The target is an HTH hxlR-type domain-containing protein from Actinomycetota.

Target sequence: MPPGTLAQRLVELERRYAVSILYASYEGCTRFNEFQQALGEIPPGTLVQRLVELERAGVLRREVRDARPPLVEYVLTGDGLRLRSVVDALAVWARA

Starting nanobody binder, numbered sequentially along the chain: QVQLQESGGGLVQAGGSLRLSCAASGNTSGFFRMGWYRQAPGKEREFVASINRAGFTDYADSVKGRFTISRDNAKNTVYLQMNSLKPEDTAVYYCAVEFYSVDSPVPTVYYWGQGTQVTVSS

Here is the predicted structure of the unmutated complex.
Amino acid sequence: MPPGTLAQRLVELERRYAVSILYASYEGCTRFNEFQQALGEIPPGTLVQRLVELERAGVLRREVRDARPPLVEYVLTGDGLRLRSVVDALAVWARA
Amino acid sequence: QVQLQESGGGLVQAGGSLRLSCAASGNTSGFFRMGWYRQAPGKEREFVASINRAGFTDYADSVKGRFTISRDNAKNTVYLQMNSLKPEDTAVYYCAVEFYSVDSPVPTVYYWGQGTQVTVSS
């Protein structure tokens, strides 16, 4: 488990775009350009910072895939996947 | 836990078309990407195309513009439309499904189909 207290993990989720990035992750986005297209209006530098923060929170893990050419992906960890019910509930509430 | 059934392979003349299908069954709740890989005799298995749950696609350079991947969410089925086939496309084509791992040191795992032979004659 990555280090951190409950407060530290909640702070990272409270950052602008953090929950939206998680929603995109559950929809299968893993590459920077996929997140950027899915979120639309997020500045690229902000997206970089949010992905780093979510990795530090133990929600995403940065992987270099053995592909041709090599690909950088941000994939859900087991902890990140366990947050799905929370994000799904927010999505239900938001569509109400 | 997932079972994959490929179909649609066969023999075709150069310039022809084939459509491959891969139906996924069983526990599919953790998958996020489906796709196709191929392996020609004496070569390593190589990526062909993928589609994620959000609908983003990716293609190997060698097939861009000729192959189209699509999915039917209701049937958990992915298709590969292969047009303008070349002898170089001859291979066993494998369906692959990528899942997020829960409580594992590796973040994702693959499940593979049995493969379907595609043969393109001159």
């Amino acid at each position: 488990m990555p280090p951190g207290t409950l407060a530290q993990r909640l702070v990272e989720l409270e950052r602008r775009y953090a929950v939206s990035i998680l929603y995109a992750s559950y929809e299968g986005c893993t590459r920077f350009n996929e997140f950027q297209q899915a979120l639309g209006e997020i500045p690229p530098g902000t997206l970089v910072q949010r992905l780093v923060e979510l990795e530090r929170a133990g929600v995403l893990r940065r992987e270099v895939r053995d592909a041709r050419p090599p690909l950088v992906e941000y994939v859900l960890t087991g902890d990140g996947l366990r947050l799905r019910s929370v994000v799904d509930a927010l999505a239900v509430w938001a569509r109400a | 836990q997932v079972q994959l059934q490929e179909s649609g392979g066969g023999l075709v003349q150069a310039g022809g078309s084939l459509r491959l299908s891969c139906a996924a069954s069983g526990n599919t709740s953790g998958f996020f990407r489906m796709g196709w890989y191929r392996q020609a005799p004496g070569k390593e298995r190589e990526f062909v195309a993928s589609i994620n749950r959000a609908g983003f696609t990716d293609y190997a350079d060698s097939v861009k513009g000729r192959f189209t991947i699509s999915r039917d969410n209701a049937k958990n089925t992915v298709y590969l439309q292969m047009n303008s086939l070349k002898p170089e496309d001859t291979a066993v084509y494998y369906c692959a499904v990528e899942f997020y791992s829960v409580d594992s040191p590796v973040p994702t795992v693959y499940y593979w189909g049995q493969g379907t032979q595609v043969t393109v004659s001159s």

All structures and changes in binding described here are computed from predicted interfaces rather than measured.

The first mutant changes binder valine 106 to tyrosine, at a CDR3 position that only grazes the target's Arg61. It ranks worse than the starting design, which remains the baseline. The tyrosine finds no stable partner, while binder Pro105 loses its backbone hydrogen bond to target Arg61 and binder Pro107 leaves target Val75. The ring probably disturbs the loop without contributing anything itself.

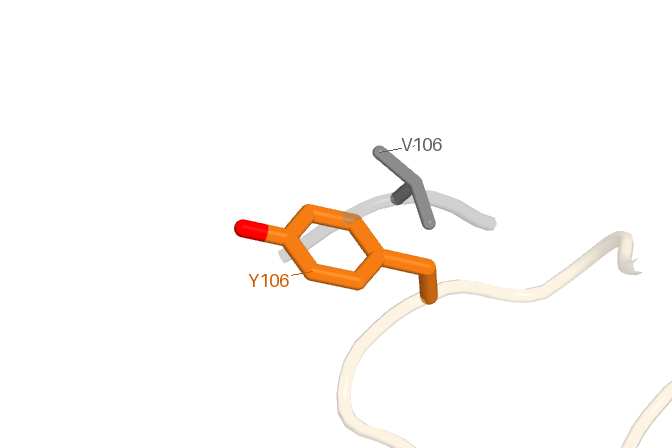
Valine 106 to tyrosine, with the old binder overlaid on the new pose, the old side chain gray and the new one orange; target residues, blue in close-ups, are too distant to be drawn here. Here and below, any dashes link polar atoms that lie close in one sampled model; the discussion ignores those that don't recur across predictions.

Two CDR3 substitutions come together, tyrosine 100 to proline and proline 107 to glycine. Tyr100 lies against the target's Val75, Leu76 and Leu81 and hydrogen-bonds to its Ser25 backbone, while Pro107 rests on target Arg61, Glu63 and Val75. The modelled interface deteriorates. Pro100 keeps only Leu81, Gly107 merely brushes Leu76, and the binder shifts, losing contacts in CDR1 and CDR2. Both substitutions remove nonpolar surface and alter backbone flexibility, so either could be responsible.

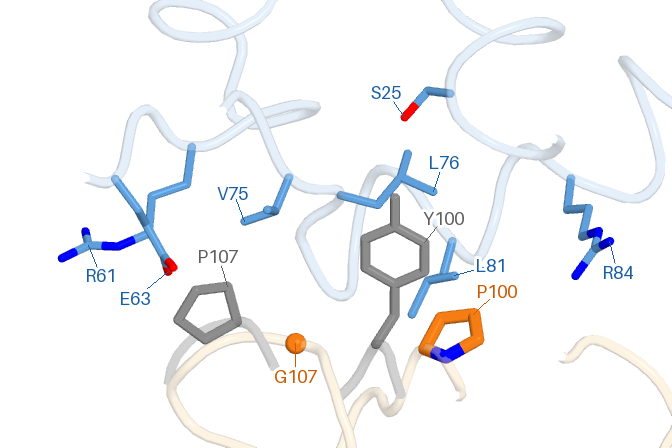
Tyrosine 100 to proline and proline 107 to glycine, with target residues including Arg61, Val75, Leu76 and Leu81.

Changing glutamate 98 to serine affects a CDR3 residue that forms a salt bridge with Arg65, on a target strand. This is predicted to be severely damaging, and the model can no longer place the binder reliably. There are no new contacts to interpret, but a short, neutral side chain presumably cannot replace the charge pairing at this site.

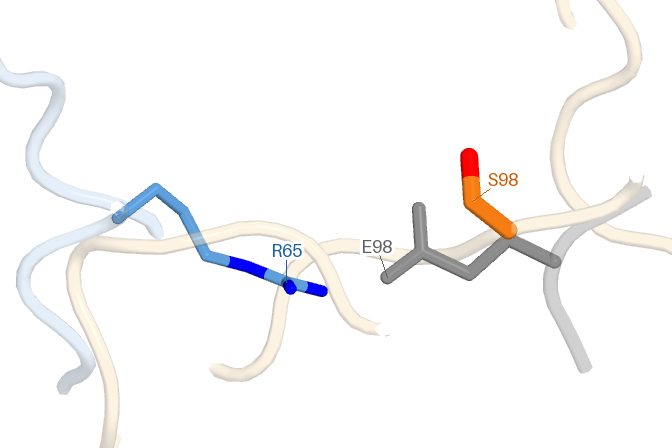
Glutamate 98 to serine beside target Arg65, with the mutant overlaid on the earlier pose.

In CDR2, the substitution is phenylalanine 56 to asparagine. The original ring covers the target's Cys29 and the helical residues Glu34 and Gln37. The mutant is strongly disfavored by the calculation and has no dependable docked position. A small polar amide probably cannot supply the broad surface that the ring lays against the helix.

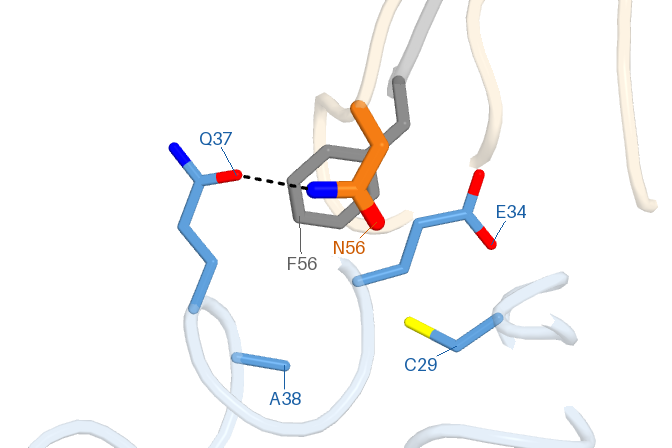
Phenylalanine 56 to asparagine, with target Cys29, Glu34, Gln37 and Ala38.

Phenylalanine 56 to asparagine is next paired with serine 101 to asparagine, at a CDR3 position in faint contact with target Thr77 and Gly78. The pair ranks far worse, again without a reliable binding geometry. Losing Phe56 has that effect alone, so little is learned about position 101 except that asparagine offers no rescue.

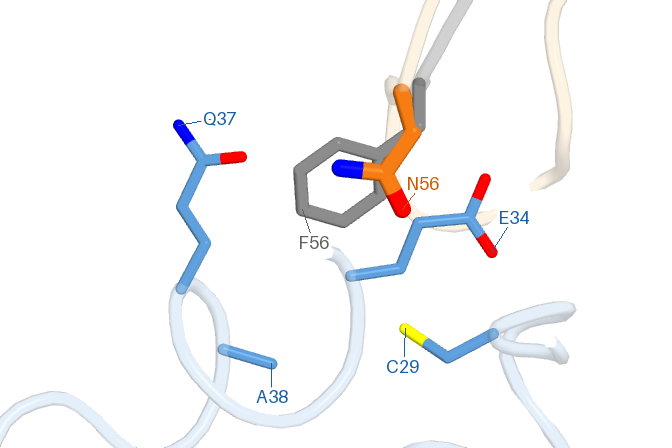
The phenylalanine 56 to asparagine substitution of the double mutant, with target Cys29, Glu34, Gln37 and Ala38.

Another CDR3 mutant combines glutamate 98 to arginine with tyrosine 110 to glutamate. Glu98 is the salt-bridge partner of target Arg65, which Tyr110 only skims. The combination is predicted to bind more tightly and becomes the baseline. Glu110 takes over the bridge to Arg65, while Arg98 lies along Arg65, despite their like charges, and pairs with target Glu73. Binder Arg33 and Asn52 gain polar bonds to target Glu34, and Phe56 reaches target Ala38, although Tyr100 loses its bond to target Ser25. The likely benefit is that both target charges now have CDR3 partners, but neither substitution can be credited alone.

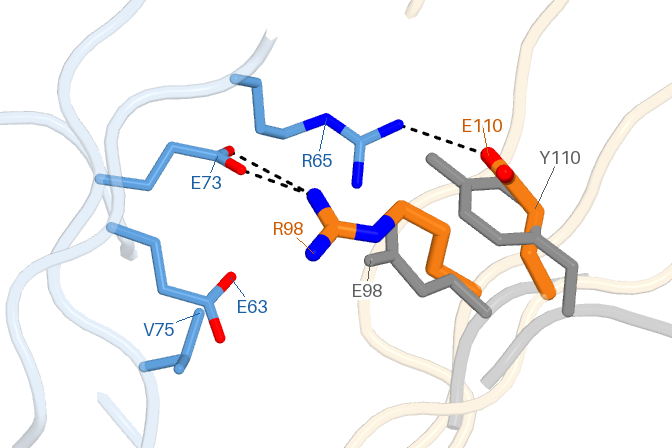
Glutamate 98 to arginine and tyrosine 110 to glutamate, with target Glu63, Arg65, Glu73 and Val75.

On this baseline, changing glutamate 110 to tryptophan replaces the new partner of target Arg65. Predicted binding is weaker. The indole makes only marginal contact with Arg65. Aromatic rings can stack with arginine, but here that possibility seems a poor exchange for a negative charge.

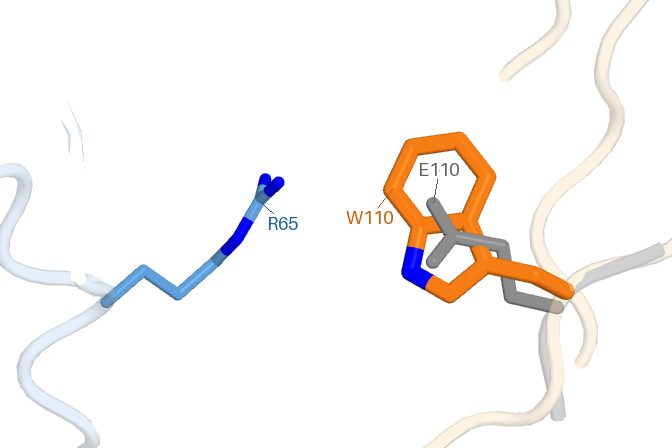
Glutamate 110 to tryptophan, beside target Arg65.

The CDR1 substitution arginine 33 to tyrosine alters a residue that hydrogen-bonds to target Thr30, sits near Arg31 and bridges to both Glu34 and Glu73. The modelled interface deteriorates sharply. Tyr33 retains just a trace of contact with Glu73, and a new salt bridge from binder Glu44 to target Arg68 does not compensate. A rigid, neutral ring appears ill suited to this cluster of charges.

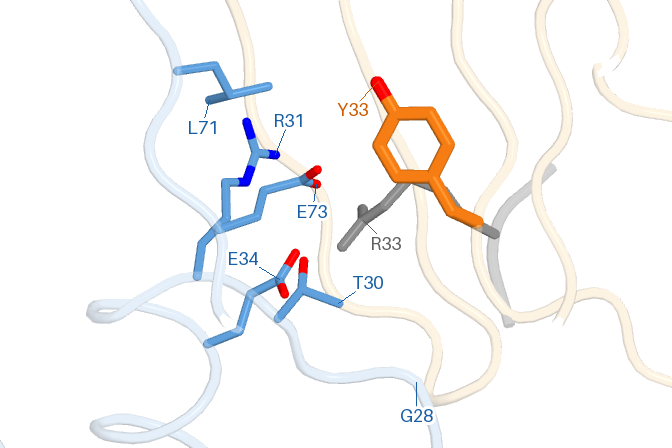
Arginine 33 to tyrosine, with target residues including Thr30, Arg31, Glu34 and Glu73.

Next door, phenylalanine 32 to leucine exchanges the ring resting on Thr30, in a target loop, for a branched chain. The calculation disfavors it. Yet Leu32 touches both Thr30 and Gly28, and binder Pro107 gains contact with target Arg61 and Val75, so the contacts do not explain the loss.

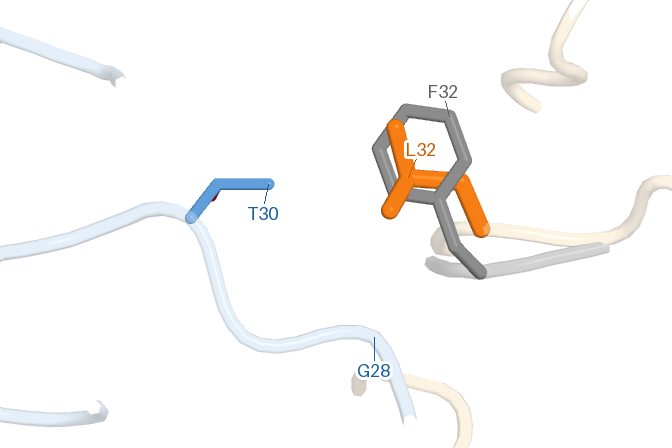
Phenylalanine 32 to leucine, with target Gly28 and Thr30.

A CDR2 mutant carries asparagine 52 to glycine and arginine 53 to lysine. Asn52 lies on target Gly28 and hydrogen-bonds to its backbone and to Glu34; Arg53 leans on target Glu27, near Arg84. The mutant is predicted to bind much more weakly. Gly52 has no lasting contact and Lys53 scarcely reaches Glu27. CDR2 seems to lose its hold on this part of the target, though the blame cannot be divided.

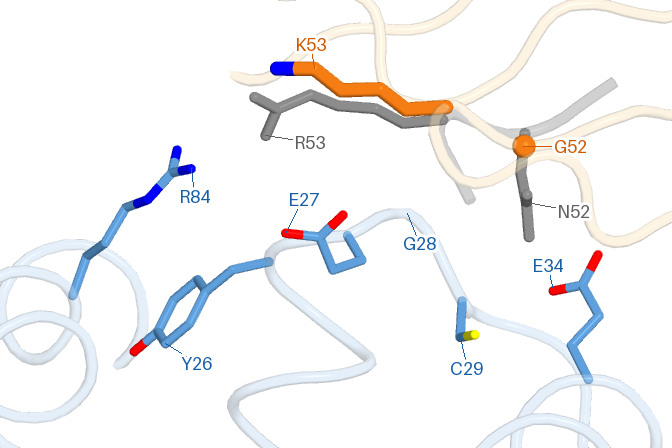
Asparagine 52 to glycine and arginine 53 to lysine, with target residues including Glu27, Gly28, Glu34 and Arg84.

Phenylalanine 32 to tyrosine is combined with arginine 33 to tyrosine, changing both CDR1 residues that meet target Thr30, one of which also bridges to Glu34 and Glu73. The result is predicted to be highly damaging. Tyr32 preserves the Thr30 contact, whereas Tyr33 again only grazes Glu73. Since Tyr33 alone causes a large loss, it probably accounts for this one too.

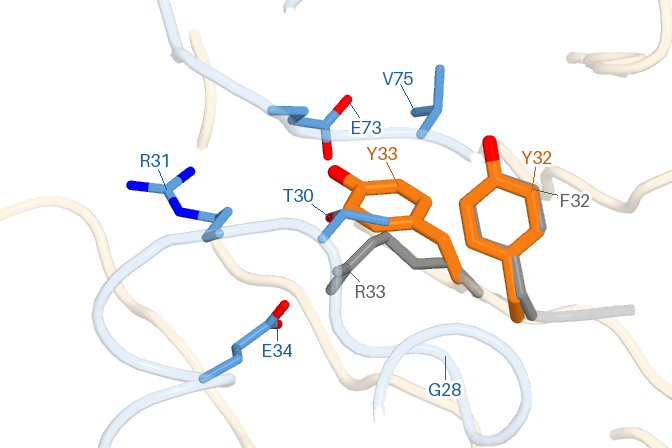
Phenylalanine 32 to tyrosine and arginine 33 to tyrosine, with target residues including Thr30, Glu34 and Glu73.

Asparagine 52 to serine shortens the CDR2 side chain that bonds to the target's Gly28 backbone and Glu34. This mutant ranks worse. Serine makes only glancing contact with either residue, which suggests that it is too small to fill the space between them.

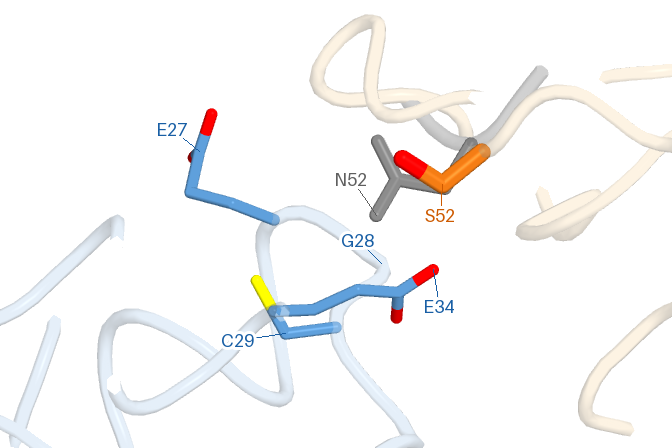
Asparagine 52 to serine, with target Glu27, Gly28, Cys29 and Glu34.

Phenylalanine 32 to leucine returns alongside arginine 33 to glutamate, replacing the ring on target Thr30 and reversing the charge that faces Glu34 and Glu73. The pair is predicted to be tolerated, ranking about level with the baseline, which is kept. Leu32 touches Gly28 and Thr30, and Glu33 forms a salt bridge with target Arg65 despite lying near Glu73. Several CDR2 contacts also rearrange. Because this target surface offers both charges, position 33 can apparently switch partners, at least with leucine beside it.

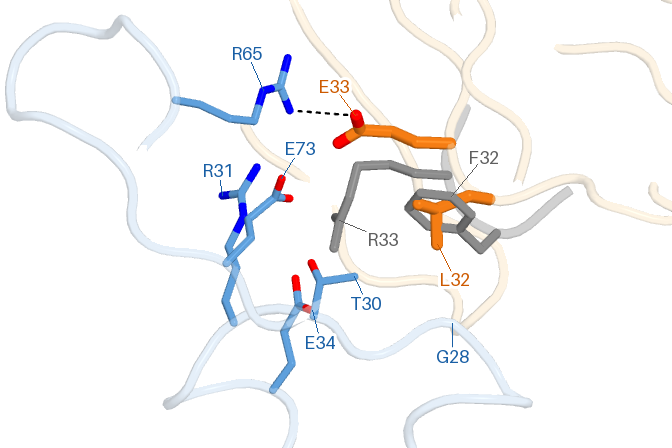
Phenylalanine 32 to leucine and arginine 33 to glutamate, with target residues including Thr30, Glu34, Arg65 and Glu73.

Back in CDR3, valine 106 to arginine changes the residue that just brushes target Arg61. The substitution is predicted to be advantageous and is carried into the baseline. Arg106 forms a salt bridge with target Glu63, although it also sits near the positive Arg61. A long, flexible cation can plausibly reach an acid that neither valine nor tyrosine engages.

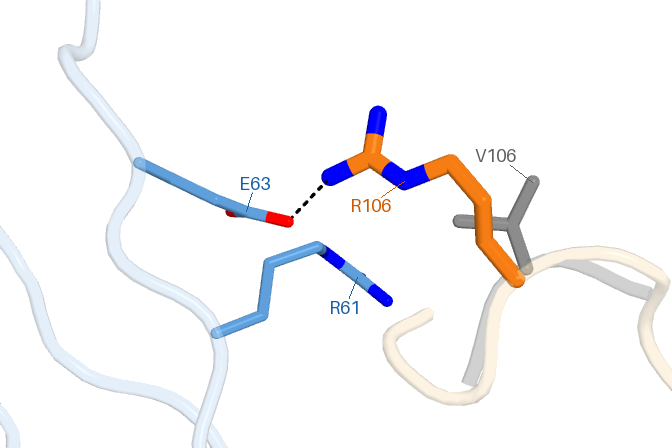
Valine 106 to arginine, with target Arg61 and Glu63.

The next substitution is tyrosine 100 to methionine. In the current baseline, this CDR3 tyrosine covers target Val75, Leu76 and Leu81 and hydrogen-bonds to the Leu76 backbone. Predicted binding falls steeply. Methionine keeps the two leucines but loses Val75 and the hydrogen bond, and a new bridge from binder Arg98 to target Glu63 does not make up for them. Hydrophobicity alone seems insufficient; the patch appears to suit a broad ring with a polar tip.

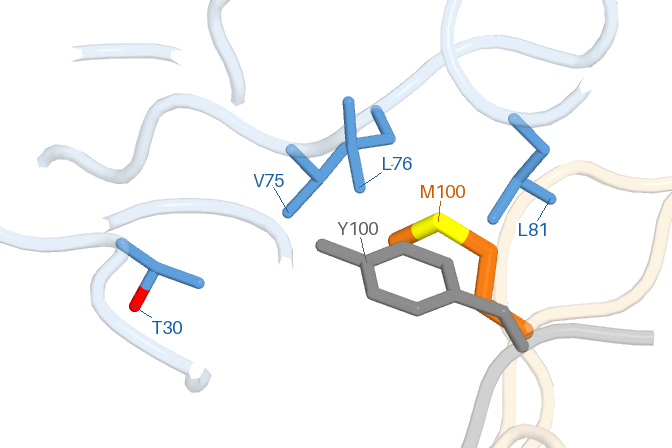
Tyrosine 100 to methionine, with target Thr30, Val75, Leu76 and Leu81.

Asparagine 52 to glutamine and arginine 106 to phenylalanine are made together. Asn52 now rests on target Gly28, and Arg106 pairs with target Glu63. The calculation heavily disfavors the mutant. Gln52 only skims target Glu27, Gly28, Cys29 and Glu34, Phe106 hardly meets Arg61, and binder Arg53 loses its close fit against Glu27. Both the poorly seated amide and the missing charge may contribute.

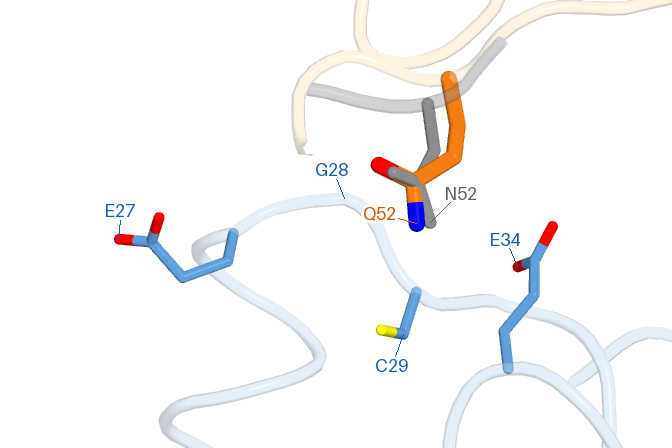
The asparagine 52 to glutamine substitution of the double mutant, with target Glu27, Gly28, Cys29 and Glu34.

Alanine 54 to phenylalanine enlarges a CDR2 residue that sits against target Glu27 and shares a backbone hydrogen bond with it. The mutant ranks far worse. The ring preserves that bond and adds contacts with target Tyr23, Ala24, Cys29 and Ala38, but binder Arg33 loses its contact with target Arg31 and its bridge to Glu73. The added bulk may unseat the binder slightly, so touching more of the target need not mean fitting it better.

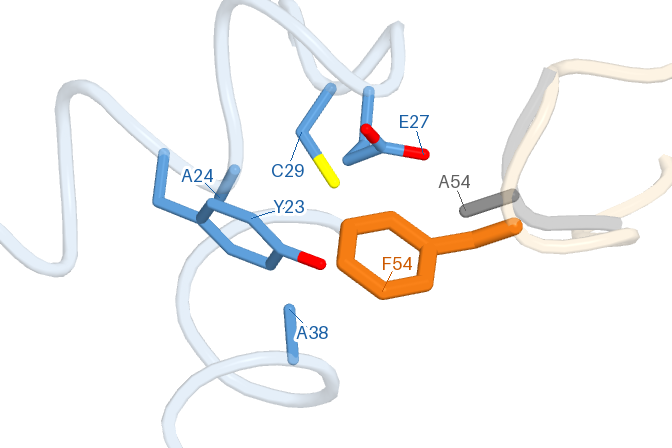
Alanine 54 to phenylalanine, with target Tyr23, Ala24, Glu27, Cys29 and Ala38.

Glutamate 110 to histidine revisits the salt-bridge partner of target Arg65. The modelled interface deteriorates. His110 is left in faint contact with Arg65, binder Arg98 loses its close fit there, and binder Arg33 releases target Arg31 and Glu73. As with tryptophan, the likely cost is the missing negative charge, which may also steady the neighboring arginines.

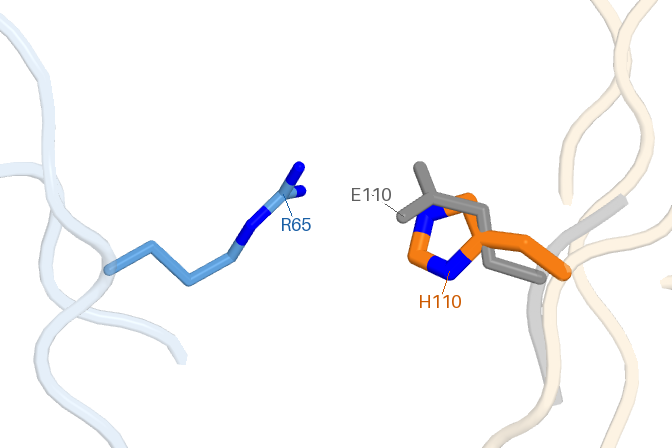
Glutamate 110 to histidine, beside target Arg65.

Asparagine 52 to isoleucine puts a branched, nonpolar side chain in place of the amide resting on target Gly28. This mutant is predicted to bind more tightly and becomes the baseline. Ile52 fits against target Gly28, Cys29 and Glu34, and binder Arg53 regains a hydrogen bond to the target's Tyr26 backbone, although Arg33 gives up its bridge to Glu73. Considered with glycine, serine and glutamine, the result suggests that compact filling of this space matters more than hydrogen bonding.

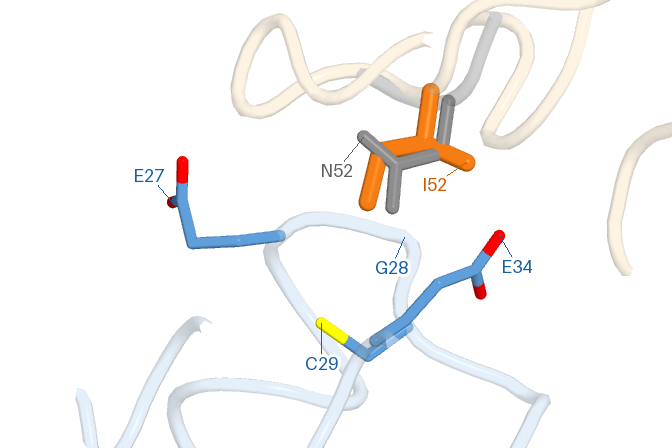
Asparagine 52 to isoleucine, with target Glu27, Gly28, Cys29 and Glu34.

That mutant is the best design overall, ranking far better than the start and having a confidently predicted interface. It carries asparagine 52 to isoleucine, glutamate 98 to arginine, valine 106 to arginine and tyrosine 110 to glutamate.

Final sequence: QVQLQESGGGLVQAGGSLRLSCAASGNTSGFFRMGWYRQAPGKEREFVASIIRAGFTDYADSVKGRFTISRDNAKNTVYLQMNSLKPEDTAVYYCAVRFYSVDSPRPTVEYWGQGTQVTVSS

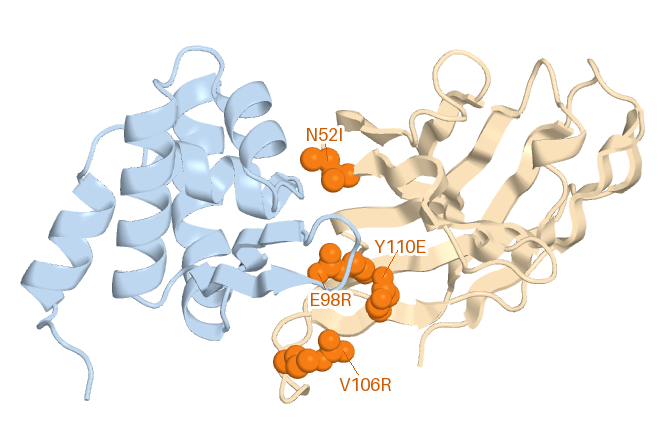
The whole final complex, with the target pale blue, the binder pale orange and the side chains that differ from the start as orange spheres.

Around the target's Glu27 to Arg31 segment and the helix that follows, the predictions favor close shape matching by CDR2: a compact hydrophobe at binder position 52, a small residue at 54 and an aromatic ring at 56. Binder Arg53 and Ala54 hold the target backbone, and Asp58 pairs with target Arg31. In CDR1, phenylalanine at 32 is preferred to leucine against target Thr30. The patch formed by target Val75, Leu76 and Leu81 favors tyrosine at binder position 100.

Elsewhere, the predictions favor paired charges: binder Arg33 with target Glu34, Arg98 with target Glu73 and Glu110 with target Arg65. Arginine is also favored at binder position 106, although its bridge to target Glu63 is not among the final model's main contacts. Nearby like charges appear acceptable when an opposite charge is within reach. The substitutions to avoid, by these calculations, are neutral rings at binder positions 33, 106 and 110, serine at 52 or 98, added bulk at 54, and loss of the aromatic side chains at 56 and 100.